Redesigning a minibinder against glutamyl-tRNA(Gln) amidotransferase subunit E

The surface covered by the binder was a mostly helical face of bacterial glutamyl-tRNA(Gln) amidotransferase subunit E, where lysines and arginines lay among nonpolar and acidic side chains.

The target sequence, possibly a single domain, was: MSLKEQLNEDLKTAMREKNVVKRDSIRAINTMIKQIEVDERRVLDDAEVIKLIQRGIKQREEAIAQYSAASRDDLVQKEQEQVDVFMLYLPKQLTNEELESGMKEVISEVGATTMKDMGKVMGVASKKFAGVADGKRINEMVKKLLA

The starting binder, 65 residues in two helices, was: SEEERKAIKQRLLALEPRLDAIIYDKGAEIQASGLPKEEKKRREDELFREFDRVMAEIDRALAAV

A model of the two together, with the target as the first chain:
């Protein structure tokens, strides 16, 4: 079953269960998908759908930062609820322990020892952890381990 | 062609209000009705069949490329 098929079935389930947050979140994903498919006249595969979902998460995390800075916890909560639904459709994210272990491996492979090597490490790590750890987590882990 | 792209886009834009009505409006109308539980289920099943038909029509319009 494709990710698009799963999203459509989950949308019907959310409608049946009257789960407003899940319904609205899945509809937002479907709208992003169809807008691109109409504009580019093609069908997106699962990898492309995952990238759209990740983009949607990033946009919402940026809004969360702005709302948090404005002390709008009500809006933070609304955005976080949508992020939580979007996350259900992504590959499993690495735990901090898994990311640390994998990052030590990358650092060893490239022979990095100091922060001067950070660019070299980031180039390899960004590829290795694509989709399973966001760039902020990767960057912070590299800084931690090279310190 | 550009004319084909416009026709496909217009067709898909006409389908969007139908889809939104299914997702946001018609389900709520069924639930707010005074109908028996079995009749509400029957109407929901019809609504989900309409959802599937609209999605299939969208897929056919995209495949017309």
């Amino acid at each position: 079953m494709s990710l698009k098929e799963q999203l459509n079935e989950d949308l019907k389930t959310a409608m049946r269960e009257k789960n407003v947050v899940k319904r609205d979140s899945i509809r937002a994903i479907n709208t992003m998908i169809k807008q691109i498919e109409v504009d580019e006249r093609r069908v997106l595969d699962d990898a492309e759908v995952i990238k759209l979902i990740q983009r949607g998460i990033k946009q919402r995390e940026e809004a969360i930062a702005q709302y948090s800075a404005a002390s709008r916890d009500d809006l933070v909560q609304k955005e976080q609820e949508q992020v939580d639904v979007f996350m259900l459709y992504l590959p499993k994210q690495l735990t901090n322990e898994e990311l640390e272990s994998g990052m030590k491996e990358v650092i060893s492979e490239v022979g990095a020892t100091t922060m001067k090597d950070m660019g070299k490490v980031m180039g390899v790590a960004s590829k290795k952890f694509a989709g399973v750890a966001d760039g902020k987590r990767i960057n912070e882990m590299v800084k931690k381990l090279l310190a | 062609s550009e004319e084909e792209r416009k026709a496909i886009k217009q067709r898909l834009l006409a389908l969007e209000p139908r889809l939104d009505a299914i997702i946001y409006d018609k389900g709520a109308e069924i639930q707010a009705s005074g109908l028996p539980k079995e009749e509400k289920k029957r109407r929901e099943d019809e609504l989900f069949r309409e959802f599937d038909r609209v999605m299939a029509e969208i897929d056919r319009a995209l495949a017309a490329v």

All structures, and all judgments of whether binding rose, fell or held, were computed rather than measured. Each candidate made changes to the best design so far, and these were kept only if it ranked higher.

1. The pair R5E and D59W was predicted to be a wash. On binder helix 1, Glu5 turned a like-charge encounter with target Arg41 into a salt bridge. On helix 2, Trp59 gave up the aspartate's salt bridge to target Lys34, so gain and loss may have cancelled.

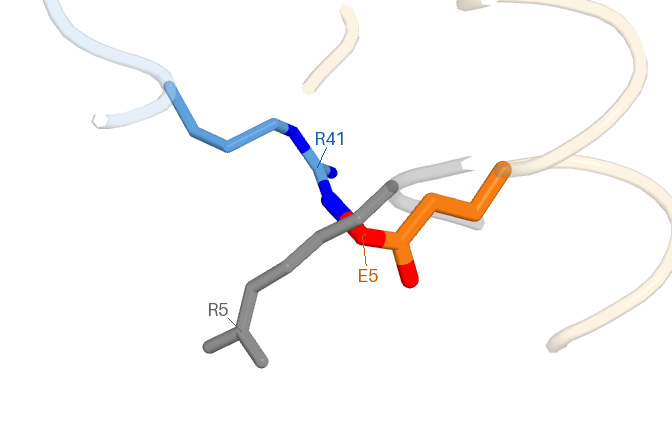
R5E near target Arg41, with the old binder laid onto the new pose, the old side chain gray, the new one orange and the target blue. Throughout, dashed lines are the polar contacts of just the one model drawn; some don't hold up in repeat predictions, and the text doesn't count them.

2. Once I23D and M55Y were in the sequence, predicted affinity was lower. Binder Ile23 had rested against target Leu11, Arg23 and Arg27, whereas Met55 on helix 2 only grazed the surface. Burying a charge at position 23 may have been costly, but the complex could not be modelled reliably.

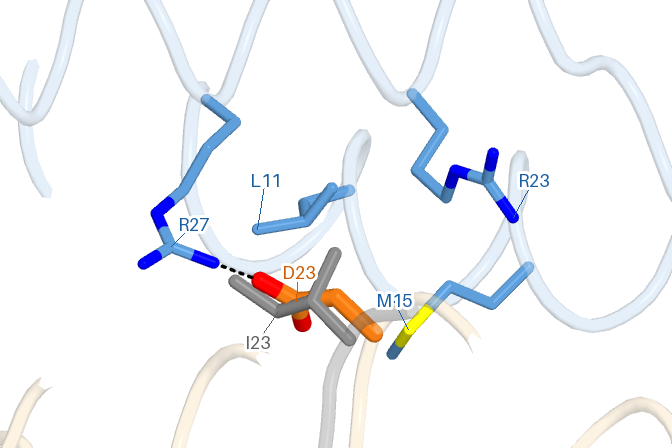
I23D with target Leu11, Met15, Arg23 and Arg27.

3. In the modelled complex, the F48M and F51W candidate bound about as favorably as the starting design. On binder helix 2, Met48 kept the phenylalanine's contacts with target Lys12 and Met15 but lost Arg16. Binder Trp51 preserved the packing against target Leu11 and Lys12 and added a hydrogen bond to Asn8, perhaps in compensation.

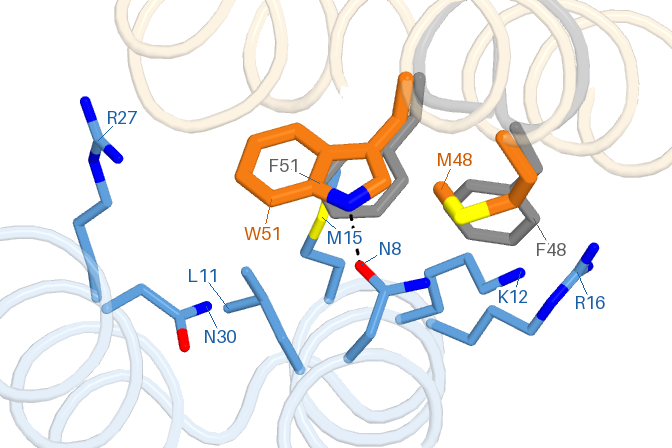
F51W and F48M with target Asn8, Leu11, Lys12, Met15 and Arg16.

4. For the R5F and G27F candidate, predicted binding improved greatly. Binder Phe5 removed a positive charge beside target Arg41 and lay against that residue and Val38. Farther along helix 1, where glycine had made no lasting contact, Phe27 covered target Met15 and Arg16, and binder Gln31 gained a hydrogen bond to the Met15 backbone. Either ring could have helped by burying nonpolar surface, and both were carried forward.

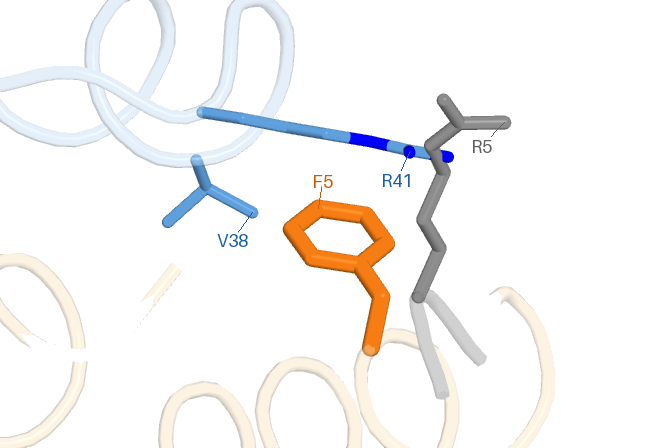
R5F with target Val38 and Arg41.

5. Versus the best design so far, the E16Y and V65D candidate was predicted to be the weaker binder. Binder Tyr16 traded a salt bridge with target Arg27 for packing against Lys34 and Val38. At the binder's end, Asp65 lost the valine's contact with target Arg41, despite its complementary charge.

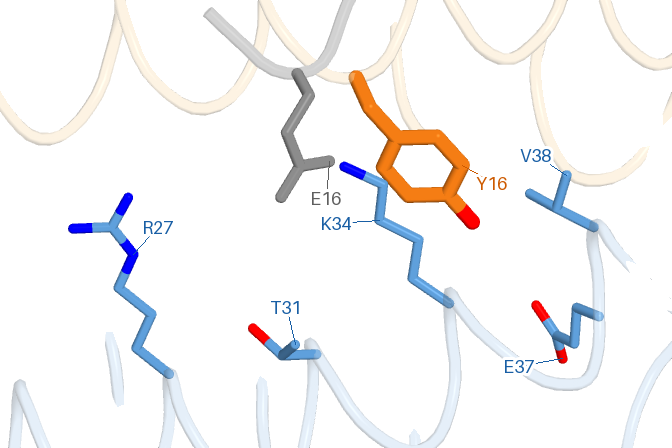
E16Y with target Arg27, Lys34 and Val38.

6. The I23L and F27I candidate came out far looser in the prediction. Binder Ile23 had touched target Leu11, Met15, Arg23 and Arg27, but leucine reached only Met15. Binder Ile27 scarcely met the patch the ring had covered, and the binder shifted on the target. Shape apparently mattered here as well as hydrophobicity.

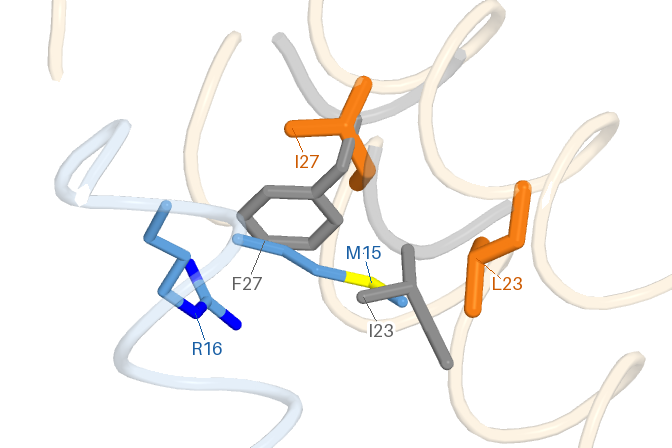
I23L and F27I with target Met15 and Arg16, the old binder laid onto the new pose.

7. The pair E2Q and Y24K was a predicted setback. Neutral Gln2 on the binder lost the salt bridge to target Arg41. Binder Tyr24 had lain against target Arg23 and Arg27, whereas lysine only brushed Arg23, possibly because like charges repelled.

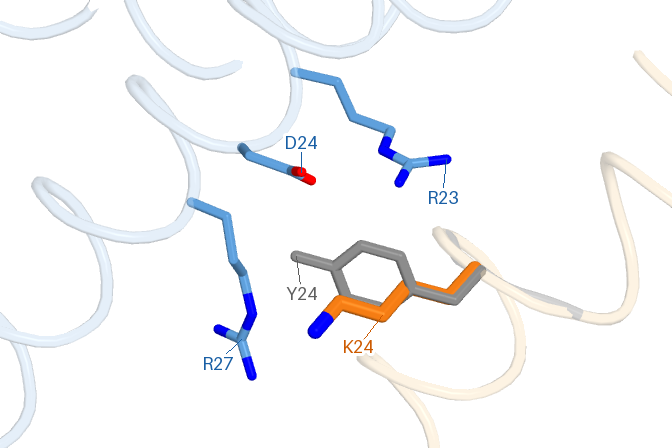
Y24K with target Arg23, Asp24 and Arg27.

8. With Q31E and F48D in place, computed affinity was lower. Binder Glu31 and Asp48 formed salt bridges with target Lys18 and Arg16, respectively. However, the glutamine's hydrogen bonds to the backbone of target Met15 and Arg16 disappeared, as did the phenylalanine's packing against those residues. Charged groups are costly to pull out of water, and the new pairs probably could not repay the losses.

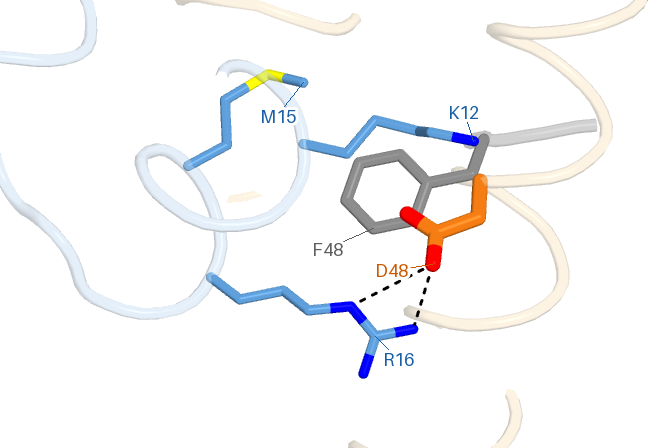
F48D with target Lys12, Met15 and Arg16.

9. In the modelled complex, the D20W and Y24M candidate bound less favorably than the best design so far. Binder Trp20 exchanged a salt bridge to target Arg27 for packing against Leu11, Met15 and Arg27. Binder Met24 left the tyrosine's arginine partners for target Met15. The binder also moved, and its Glu2 and Glu16 lost their salt bridges, which may have outweighed the new packing.

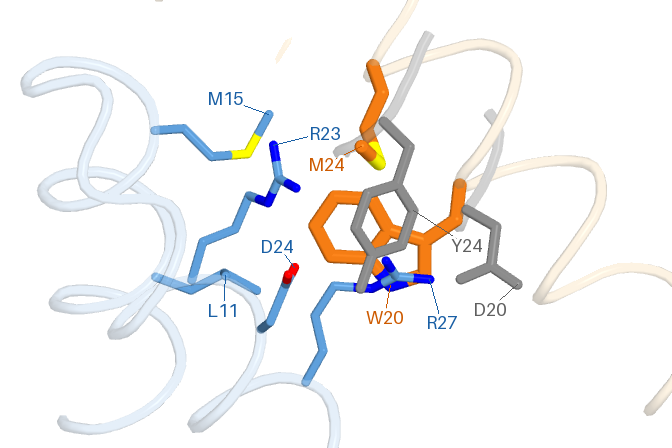
D20W and Y24M with target Leu11, Met15, Arg23, Asp24 and Arg27.

10. For the I23T and F27L candidate, predicted binding deteriorated sharply. The binder's smaller, more polar Thr23 lost target Leu11 and Arg27, while its Leu27 retained target Met15 but not Arg16. The hydrogen bonds from binder Gln31 to the target backbone also vanished, suggesting that they depended on the neighboring packing.

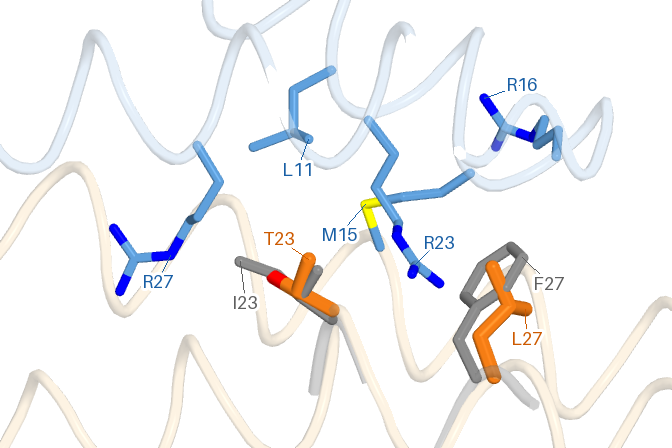
I23T and F27L with target Leu11, Met15, Arg16, Arg23 and Arg27.

11. Versus the best design so far, the F48K and F51W candidate was predicted to be much weaker. No dependable arrangement emerged, so contacts could not explain the result. Since Trp51 had been tolerated in candidate 3, the likelier cause was binder Lys48, which put a positive charge where phenylalanine had met target Lys12, Met15 and Arg16.

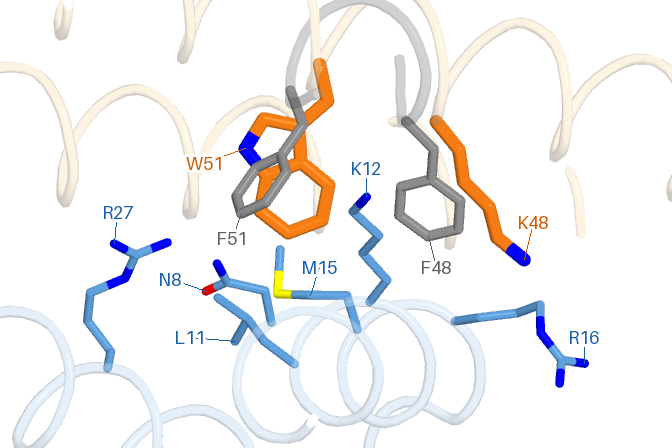
F51W and F48K with target Asn8, Leu11, Lys12, Met15 and Arg16.

12. The prediction for I23T and F48L was a looser binder. Binder Thr23 again lost target Leu11, whereas binder Leu48 maintained the contacts with target Lys12, Met15 and Arg16. This pointed toward the threonine, although binder Tyr24 and Phe51 also lost some packing.

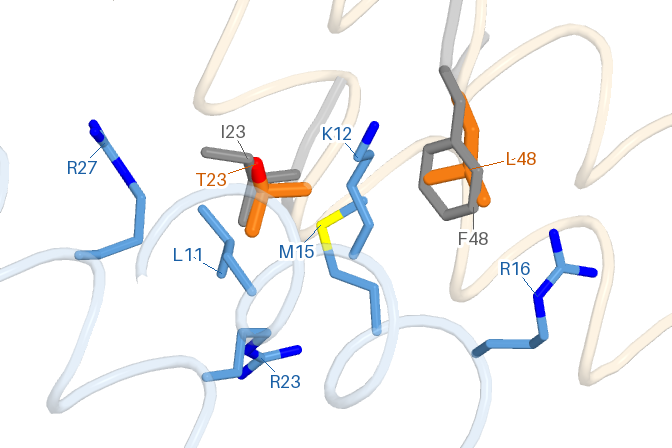
I23T and F48L with target Leu11, Lys12, Met15, Arg16, Arg23 and Arg27.

13. The pair Y24D and Q31Y was predicted to be a large setback. Binder Asp24 replaced aromatic packing with a salt bridge to target Arg27, while binder Glu16 lost its own bridge to that arginine. Binder Tyr31 still touched target Lys18 but lacked the glutamine's hydrogen bonds to the backbone. Both changes plausibly contributed.

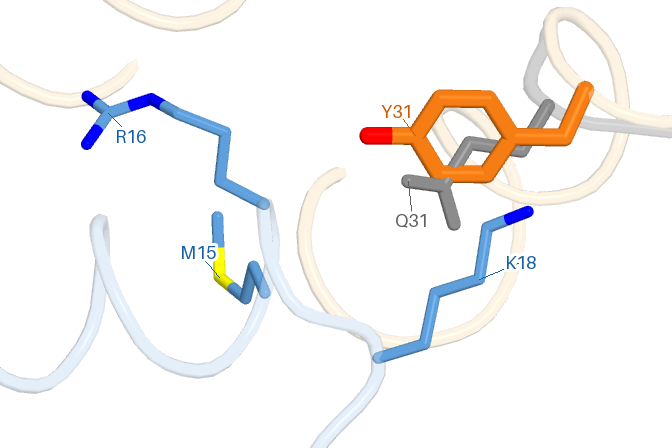
Q31Y with target Met15, Arg16 and Lys18.

14. Once F48L and V65M were in the sequence, predicted affinity was higher. Binder Leu48 held target Lys12 and Arg16 but released Met15, and nearby binder Asp52 gained packing against Lys12. The binder's terminal Met65 touched target Arg41, as valine had. These modest differences did not clearly explain the gain, and both changes were carried forward.

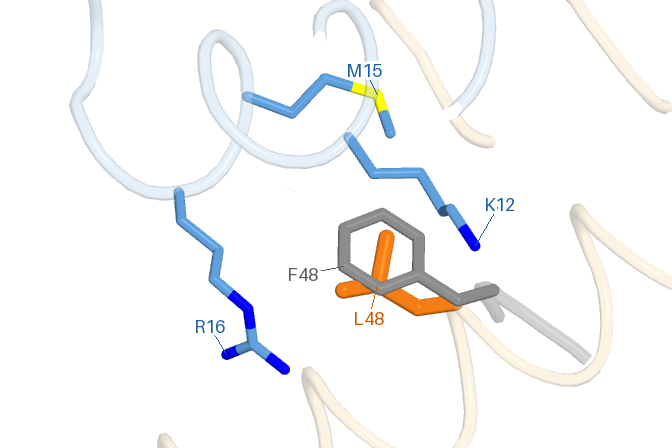
F48L with target Lys12, Met15 and Arg16.

15. In the modelled complex, the L62M and M65I candidate bound about as well as the best design so far. Binder Met62 added target Val38 to the leucine's contact with Glu37, and binder Ile65 stayed against target Arg41. This end of the binder seemed to accept various nonpolar shapes.

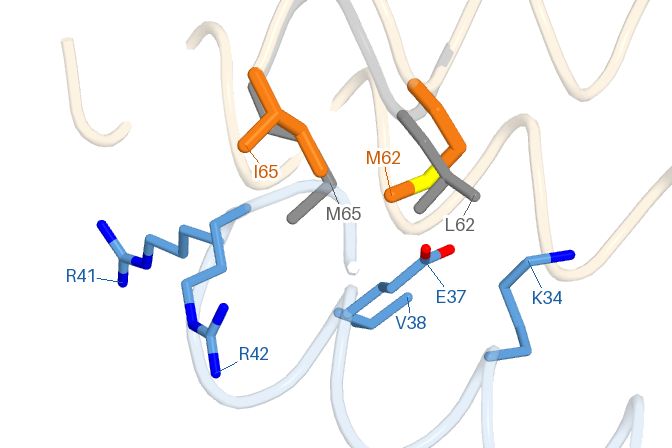
L62M and M65I with target Glu37, Val38 and Arg41.

16. For the F5Y and K9Y candidate, predicted binding remained essentially unchanged. Binder Tyr5 lay against target Arg41 and binder Tyr9 against target Val38, just as their predecessors had. The lysine's hydrocarbon stem may already have supplied the packing available at position 9.

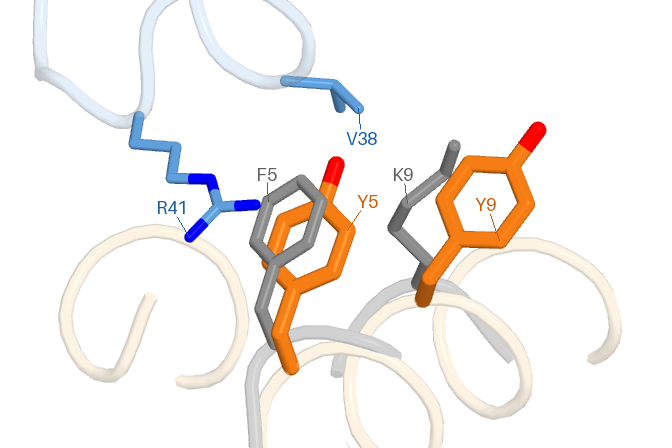
F5Y and K9Y with target Val38 and Arg41.

17. Versus the best design so far, the F5R and M55E candidate was predicted to be about equally good. Binder Arg5 again placed like charge near target Arg41, and binder Glu2 lost its salt bridge there. Binder Glu55, replacing a barely engaged methionine, paired with target Lys34. Either these effects offset each other or neither position mattered much.

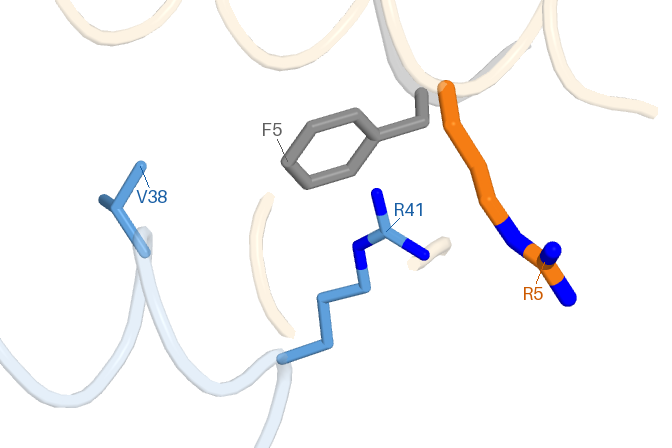
F5R with target Val38 and Arg41.

The best design overall was candidate 14, which carried R5F, G27F, F48L and V65M. Its interface was modelled with confidence, and it was predicted to bind far better than the starting design.

Its sequence was: SEEEFKAIKQRLLALEPRLDAIIYDKFAEIQASGLPKEEKKRREDELLREFDRVMAEIDRALAAM

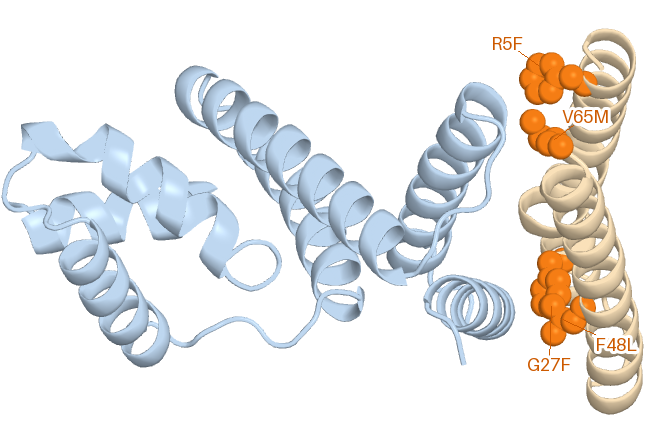
The final complex, with the target pale blue, the binder pale orange and the side chains that differ from the start as orange spheres.

The predictions favored a binder that covered target Leu11, Met15 and the stems of the surrounding basic residues with well-fitted side chains: isoleucine at binder position 23, aromatic rings at 24, 27 and 51, and a nonpolar residue such as leucine at 48. Around this center they favored binder Gln31 for hydrogen bonds to the target backbone, acids at 16 and 20 facing target Arg27, and an acid at 2 facing target Arg41. Binder positions 5, 9, 62 and 65 appeared more permissive, with nonpolar packing serving well. Because changes came in pairs, these individual preferences remained inferences. The predictions disfavored charge at binder positions 23, 24 and 48, smaller or reshaped side chains at 23 and 27, and salt bridges gained at the expense of central packing or backbone hydrogen bonds.